# Shaping a minibinder for exonuclease SbcD

The binder covers a stretch of β-sheet on SbcD, an exonuclease from Enterobacteriaceae, along with neighbouring loops and part of a helix. This surface mixes leucines, valines and a tryptophan with charged side chains.

Target sequence: MPVTQPLAVIKGDLAAITAQLEQWRGVEQDPPVWLDIEITTEDYLHDIQRHIQALTEDLPVEVLLVRAAASSARKYCSTPSGRRSVN

Starting binder, 79 residues long: EPNLNKELILKLLKERLEEIKSGKFSDNDFYVSNIIKALKKVKKVYGDDPEIKKLIKEFKDVLIKKYGDKYGKEIKELS

Modelled complex:
């Protein structure tokens, strides 16, 4: 028997992912679609789990994979160096 | 090939494995637990496939090395 597991790749920031998920609102789908979610920004790292759960819990989808950019942790202030050239 | 989604799943998992190996993976608790759960789901559906078995074994070895201190029990349940 062939295995038919629907899969979709959803890419973007949370707003784009939200918009793409609307295609399944009110849709009957069995089995649920497996999602690969590729987040292009990590501005909401602490909230991402909550946001994805809230966005998907009422839809016929299951989150399979979540990927985010590794460099979201640019959260420091460098000490500035003031130097002046002689005119 | 009647199982085209299997090939896409393999591609996506291999990309994740390379990201983990190269340090490009954001490895907070949400993402690490998500990949472990993903492998369990894939094993449940495709676990008899030789390519899937090989990839899960390789994933398991990498995950134990990097995250075994916190996730060792969950990772070992993959086999």
């Amino acid at each position: 028997m062939p295995v038919t597991q629907p899969l979709a790749v959803i890419k973007g920031d949370l707003a784009a992912i939200t918009a793409q998920l609307e295609q399944w609102r009110g849709v009957e789908q069995d089995p649920p679609v497996w999602l690969d979610i590729e987040i292009t920004t990590e501005d909401y790292l602490h909230d991402i789990q909550r946001h994805i759960q809230a966005l998907t819990e009422d839809l016929p989808v299951e989150v399979l994979l979540v990927r985010a950019a590794a460099s979201s942790a640019r959260k420091y202030c460098s000490t500035p160096s003031g130097r002046r050239s002689v005119n | 090939e009647p199982n085209l989604n299997k090939e896409l799943i393999l591609k996506l998992l291999k990309e994740r494995l390379e990201e983990i190996k190269s340090g490009k993976f954001s490895d907070n608790d949400f993402y690490v637990s998500n990949i472990i759960k993903a492998l369990k789901k894939v094993k449940k559906v495709y676990g008899d496939d030789p390519e899937i078995k090989k990839l899960i074994k390789e994933f398991k070895d990498v995950l134990i090395k990097k995250y075994g201190d916190k996730y060792g029990k969950e990772i070992k349940e993959l086999s």

Every structure and outcome here is computed; none is measured. Residues belong to the binder unless marked as the target's.

## 1. L12I and R16E

In helix 1, Leu12 touches target Asp36, while Arg16 pairs with that aspartate and lies against target Leu65 and Arg67. Would L12I with R16E be an upgrade?

No, the prediction is a wash, so the start remains the working design. The binder shifts, losing the salt bridges from positions 16 and 19. Removing the repulsion between the arginines may compensate.

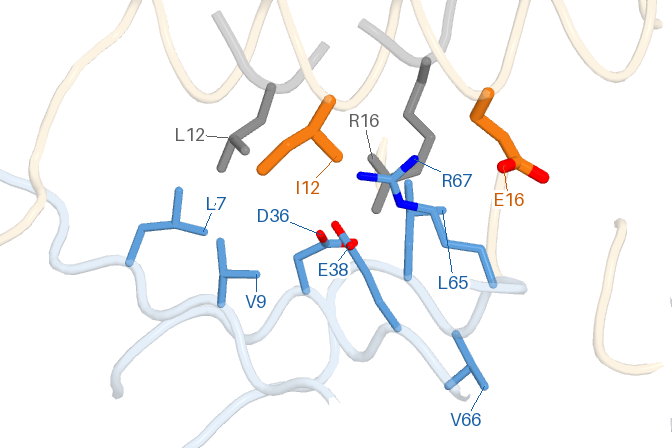
L12I and R16E near target Asp36 and Arg67, with old side chains gray, new ones orange and target residues blue. In every panel, a dashed line is a polar contact in that particular model; the discussion ignores those that don't recur across predictions.

## 2. L12I and D48K

Leu12 rests on target Asp36; loop residue Asp48 has no steady partner. What do L12I and D48K do to the interaction?

Nothing notable is predicted, and neither is kept. Ile12 preserves the contact, as suits a similar side chain, although Leu13 leaves target Leu65.

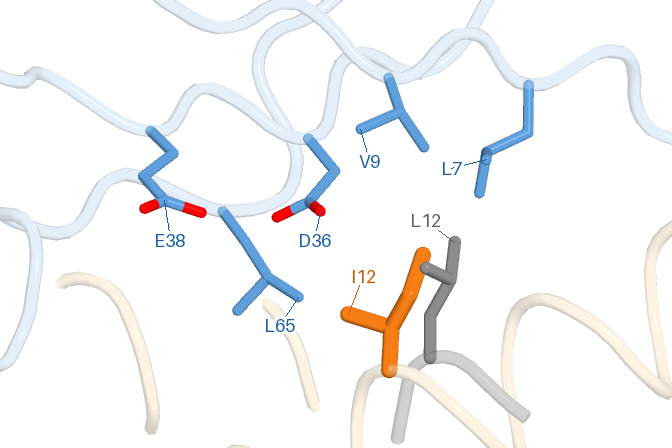
L12I beside target Asp36 and Leu65.

## 3. E19W and A38L

Glu19 forms a salt bridge with target Arg67, and Ala38 in helix 2 sits against target Leu64 and Leu65. How do E19W and A38L affect binding?

They severely impair predicted binding and are dropped. The binder cannot be placed reliably, so a lost charge pair and crowding at position 38 are only possible explanations.

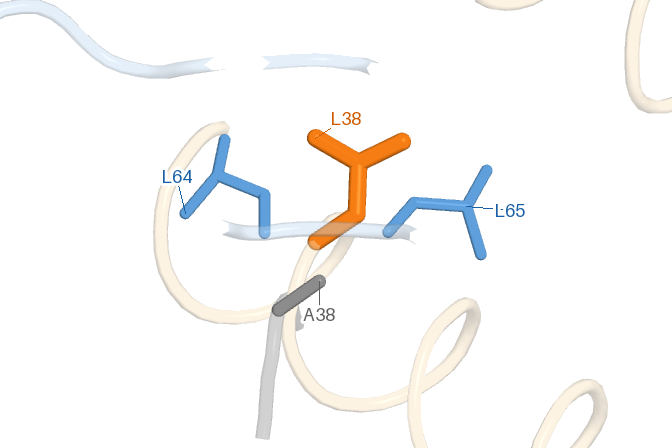
A38L facing target Leu64 and Leu65.

## 4. N5D and S26P

Asn5 hydrogen-bonds to the backbone of target Gln5; loop residue Ser26 makes no lasting contact. Will N5D and S26P let the binder engage more strongly?

Yes, more strongly in the prediction, and both enter the working design. Asp5 settles against target Pro6 and Leu7, while Pro26 stays clear. Aspartate may stabilise the start of helix 1 and proline may stiffen the loop, but their contributions cannot be separated.

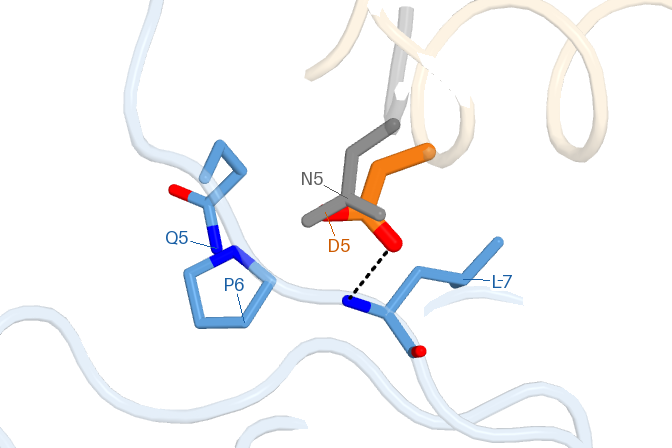
N5D alongside target Gln5, Pro6 and Leu7.

## 5. E1S, R16E and Y31F

Glu1 has no steady partner, Arg16 touches target Asp36 and Arg67, and Tyr31 in helix 2 meets target Val66. Is binding diminished by E1S, R16E and Y31F?

No, it is predicted to be undiminished, though none is kept. Phe31 retains the valine contact. Glu16 pairs with target Arg67 as Glu19 stops doing so, suggesting that gains and losses cancel.

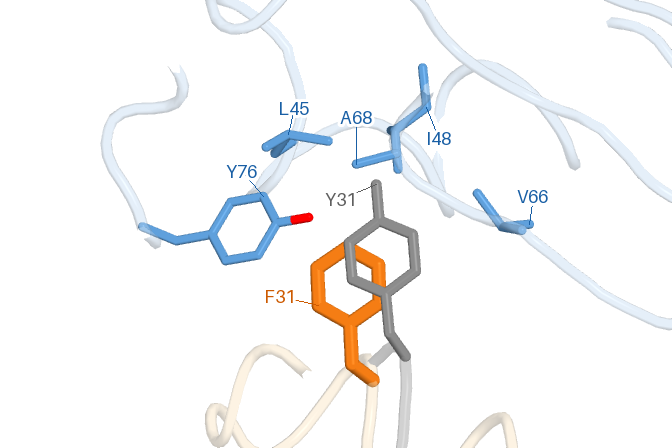
Y31F near target Leu45 and Val66.

## 6. E19V and K41R

Glu19 pairs with target Arg67. Lys41, in helix 2, pairs with target Glu62, lies across target Trp34 and Leu64, and hydrogen-bonds to the backbone of target Val63. Would E19V with K41R be an upgrade?

No, a large predicted downgrade, and both are discarded. No dependable placement emerges. Valine cannot form a salt bridge, and arginine's broad tip may fit lysine's site poorly.

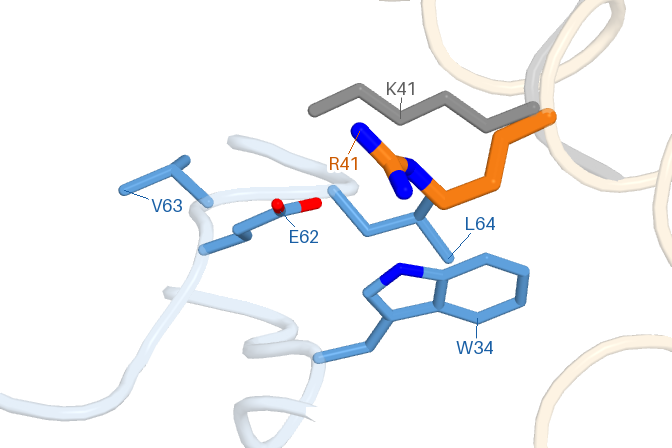
K41R among target Trp34, Glu62, Val63 and Leu64.

## 7. D5S, Y46S and D69Y

Asp5 touches target Pro6 and Leu7, Tyr46 reaches target Val3, and Asp69 in helix 3 lies off the interface. What do D5S, Y46S and D69Y do to the interaction?

They loosen the modelled interaction and are left behind. The binder shifts, Ser5 bonds to the backbone of target Gln5, and neither Ser46 nor Tyr69 holds a contact. Lost packing at positions 5 and 46 may be responsible.

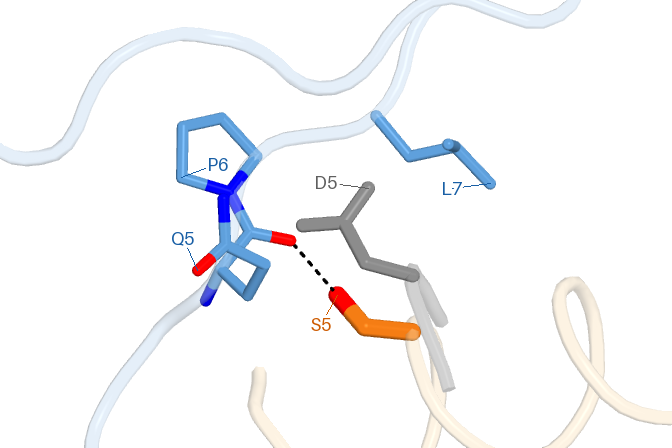
D5S beside target Gln5, Pro6 and Leu7.

## 8. K24S and V42D

Loop residue Lys24 has no steady partner, while Val42 in helix 2 presses against target Trp34 and Leu64. Is binding diminished by K24S and V42D?

Yes, predicted binding falls sharply, and the working design stands. The binder's position becomes uncertain. The likelier cause is aspartate, whose charge is costly to bury against hydrophobic side chains.

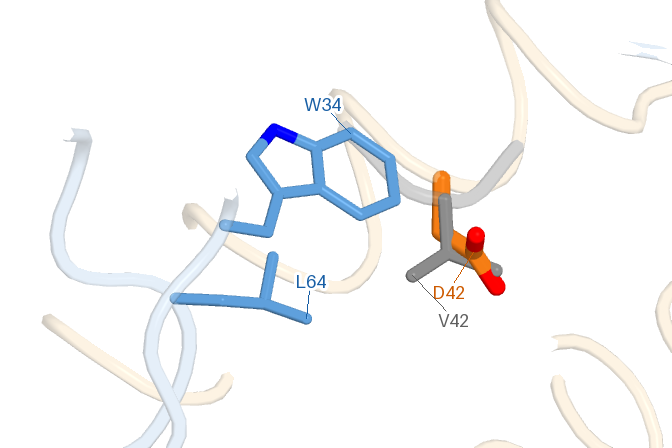
V42D facing target Trp34 and Leu64.

## 9. E1S, I9L and L12I

Glu1 lies off the interface, Ile9 touches target Leu7 and Trp34, and Leu12 meets target Asp36 and Leu65. How do E1S, I9L and L12I affect binding?

They enhance predicted binding, and all are carried forward. Leu9 keeps only target Leu7 and Ile12 only target Asp36, but Tyr31, Ala38 and Lys41 gain packing. The helices may seat better. Only I9L is untried until now, though the combination could matter.

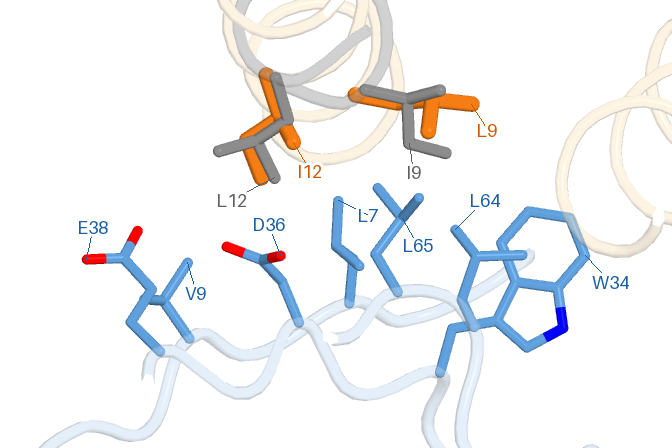
I9L and L12I near target Leu7, Trp34 and Asp36.

## 10. R16D and V45L

Arg16 pairs with target Asp36, and Val45 in helix 2 touches target Gln5 and Trp34. Will R16D and V45L let the binder engage more strongly?

No, less strongly by prediction, so neither stays. Asp16 pairs with target Arg67 instead. Leu45 reaches target Val3 as Tyr46 loses it. Aspartate's poor fit within helices or leucine's extra bulk could explain the decline.

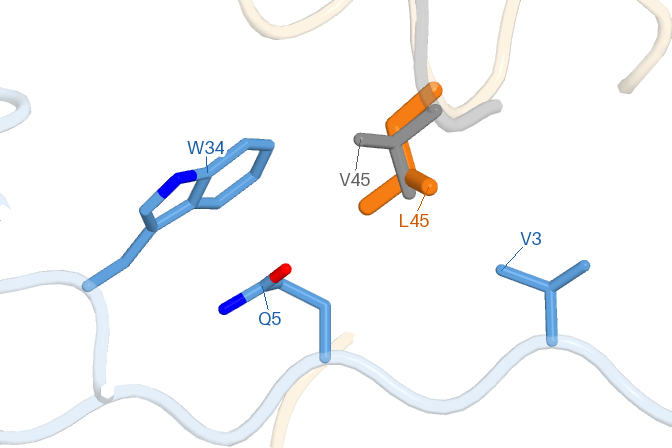
V45L near target Val3, Gln5 and Trp34.

## 11. I12H and F30Y

Ile12 rests on target Asp36, while Phe30 in helix 2 nestles among target Ile48, Gln49 and Val66. Would I12H with F30Y be an upgrade?

No, a predicted downgrade, and both are dropped. His12 gains a hydrogen bond to the aspartate, but Tyr30 keeps only the glutamine contact, and Asn34 loses its bond to the backbone of target Leu64. The added hydroxyl may suit this largely hydrophobic site poorly.

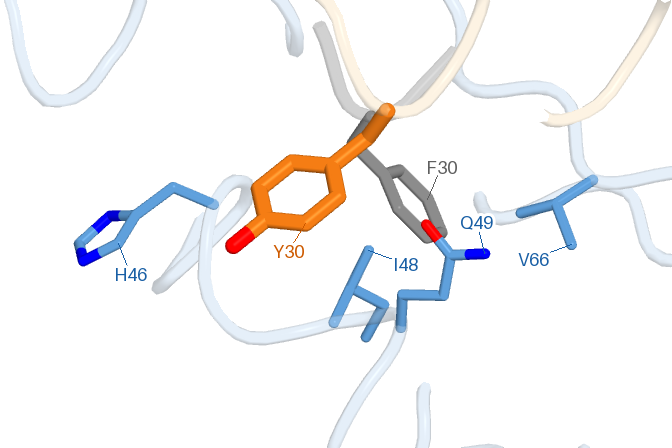
F30Y among target Ile48, Gln49 and Val66.

## 12. E19L, F30Y and K41R

Glu19 and Lys41 pair with target Arg67 and Glu62 respectively; Phe30 touches target Ile48, Gln49 and Val66. What do E19L, F30Y and K41R do to the interaction?

They greatly loosen the modelled interaction and are rejected. The binder shifts: Leu19 only grazes target Arg67, Tyr30 misses target Ile48, and Arg41 meets only target Trp34. Losing both salt bridges and Asn34's bonds to the target backbone probably contributes.

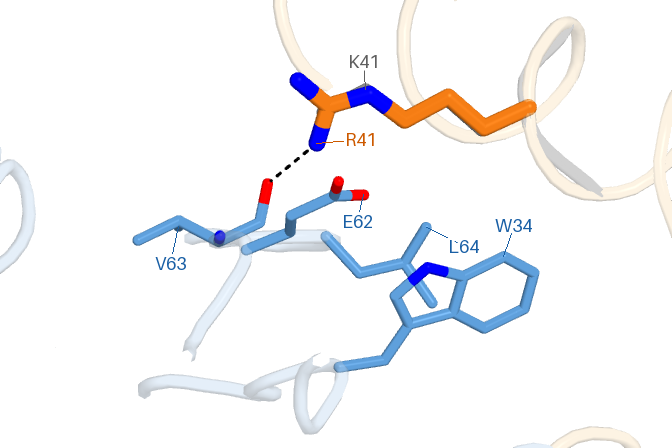
K41R near target Trp34 and Glu62.

## 13. L9F and R16Q

Leu9 touches target Leu7, and Arg16 spans target Asp36 and Arg67. How do L9F and R16Q affect binding?

They impair predicted binding, so the working design is unchanged. Phe9 adds contact with target Trp34, but Gln16 misses the aspartate, Glu19 loses its salt bridge, and Asn34 releases the backbone of target Leu64. These polar losses may outweigh the extra packing.

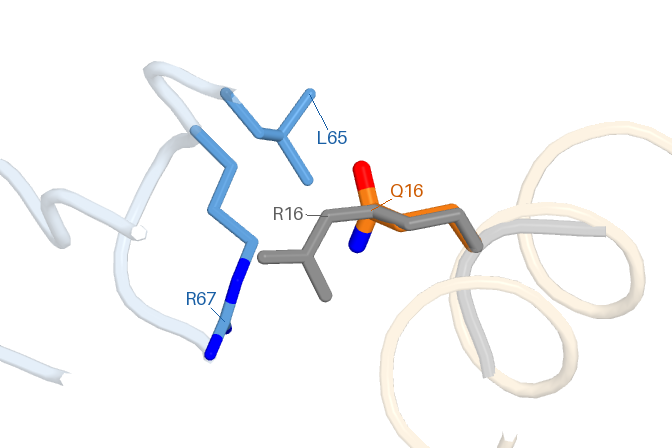
R16Q beside target Leu65 and Arg67.

## 14. L9K and I12M

Leu9 and Ile12 lie against target Leu7 and Asp36 respectively. Is binding diminished by L9K and I12M?

Yes, greatly in the prediction, and neither is kept. Met12 spreads onto target Leu7 and Leu65, while Lys9 touches target Trp34 and bonds to the backbone of target Gln5. Placing a charge in this hydrophobic neighbourhood plausibly costs more than those contacts repay.

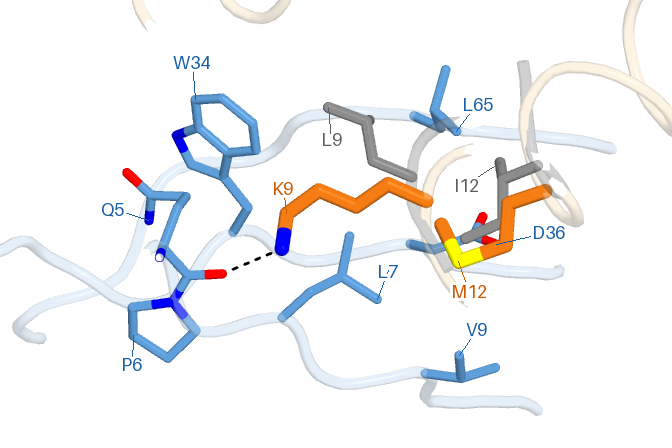
L9K and I12M near target Gln5, Leu7, Trp34 and Asp36.

## 15. E15K, R16M and Y46T

Glu15 brushes target Arg67, Arg16 pairs with target Asp36, and Tyr46 covers target Val3 and Trp34. Would E15K, R16M and Y46T be an upgrade?

No, a large predicted downgrade, and all are discarded. Lys15 brings positive charge near the target arginine, Met16 touches target Leu65 and Arg67 without a salt bridge, and Thr46 loses contact. Repulsion and lost packing probably add up.

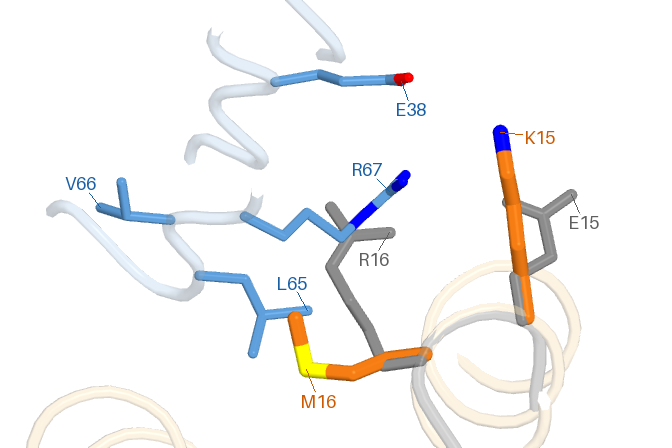
E15K and R16M near target Leu65 and Arg67.

## 16. L4P and R16Y

Leu4 begins helix 1 without a steady partner; Arg16 pairs with target Asp36 beside the like charge of target Arg67. What do L4P and R16Y do to the interaction?

They tighten the modelled interaction, and both are kept. Tyr16 lies against target Leu65 and hydrogen-bonds to target Asp36 and the backbone of target Val66 and Arg67. It plausibly keeps a polar anchor while removing repulsion. Pro4 makes no contact but may help shape the helix start, where Asn3 now bonds to the backbone of target Val3.

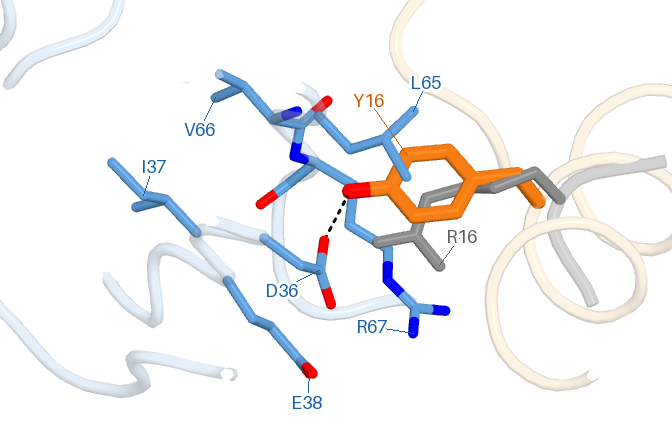
R16Y among target Asp36, Leu65, Val66 and Arg67.

## What this surface asks of a binder

The best design carries E1S, L4P, N5D, I9L, L12I, R16Y and S26P. It is predicted to bind far better than the start, with a confidently modelled interface.

Final sequence: SPNPDKELLLKILKEYLEEIKSGKFPDNDFYVSNIIKALKKVKKVYGDDPEIKKLIKEFKDVLIKKYGDKYGKEIKELS

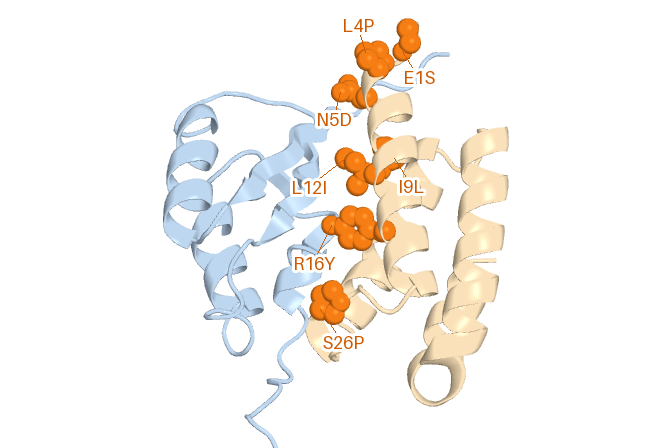
The final complex, with the target pale blue, the binder pale orange and side chains that differ from the start as orange spheres.

The predictions favor hydrophobic side chains along two helices: Leu8 and Leu9 on target Leu7, Phe30 and Tyr31 around target Val66, small Ala38 on target Leu64 and Leu65, and Val42, Val45 and Tyr46 around target Trp34. They also favor matched polar groups: Tyr16 at target Asp36, Glu15 and Glu19 facing target Arg67, Asn34 on the target backbone, and Lys41 at target Glu62.

They disfavor variants that put charge at binder position 9 or 42, place lysine at 15, add a hydroxyl at 30, shrink Tyr46, or replace Glu19 or Lys41. Because these replacements all come in combinations, each single-position preference remains an inference.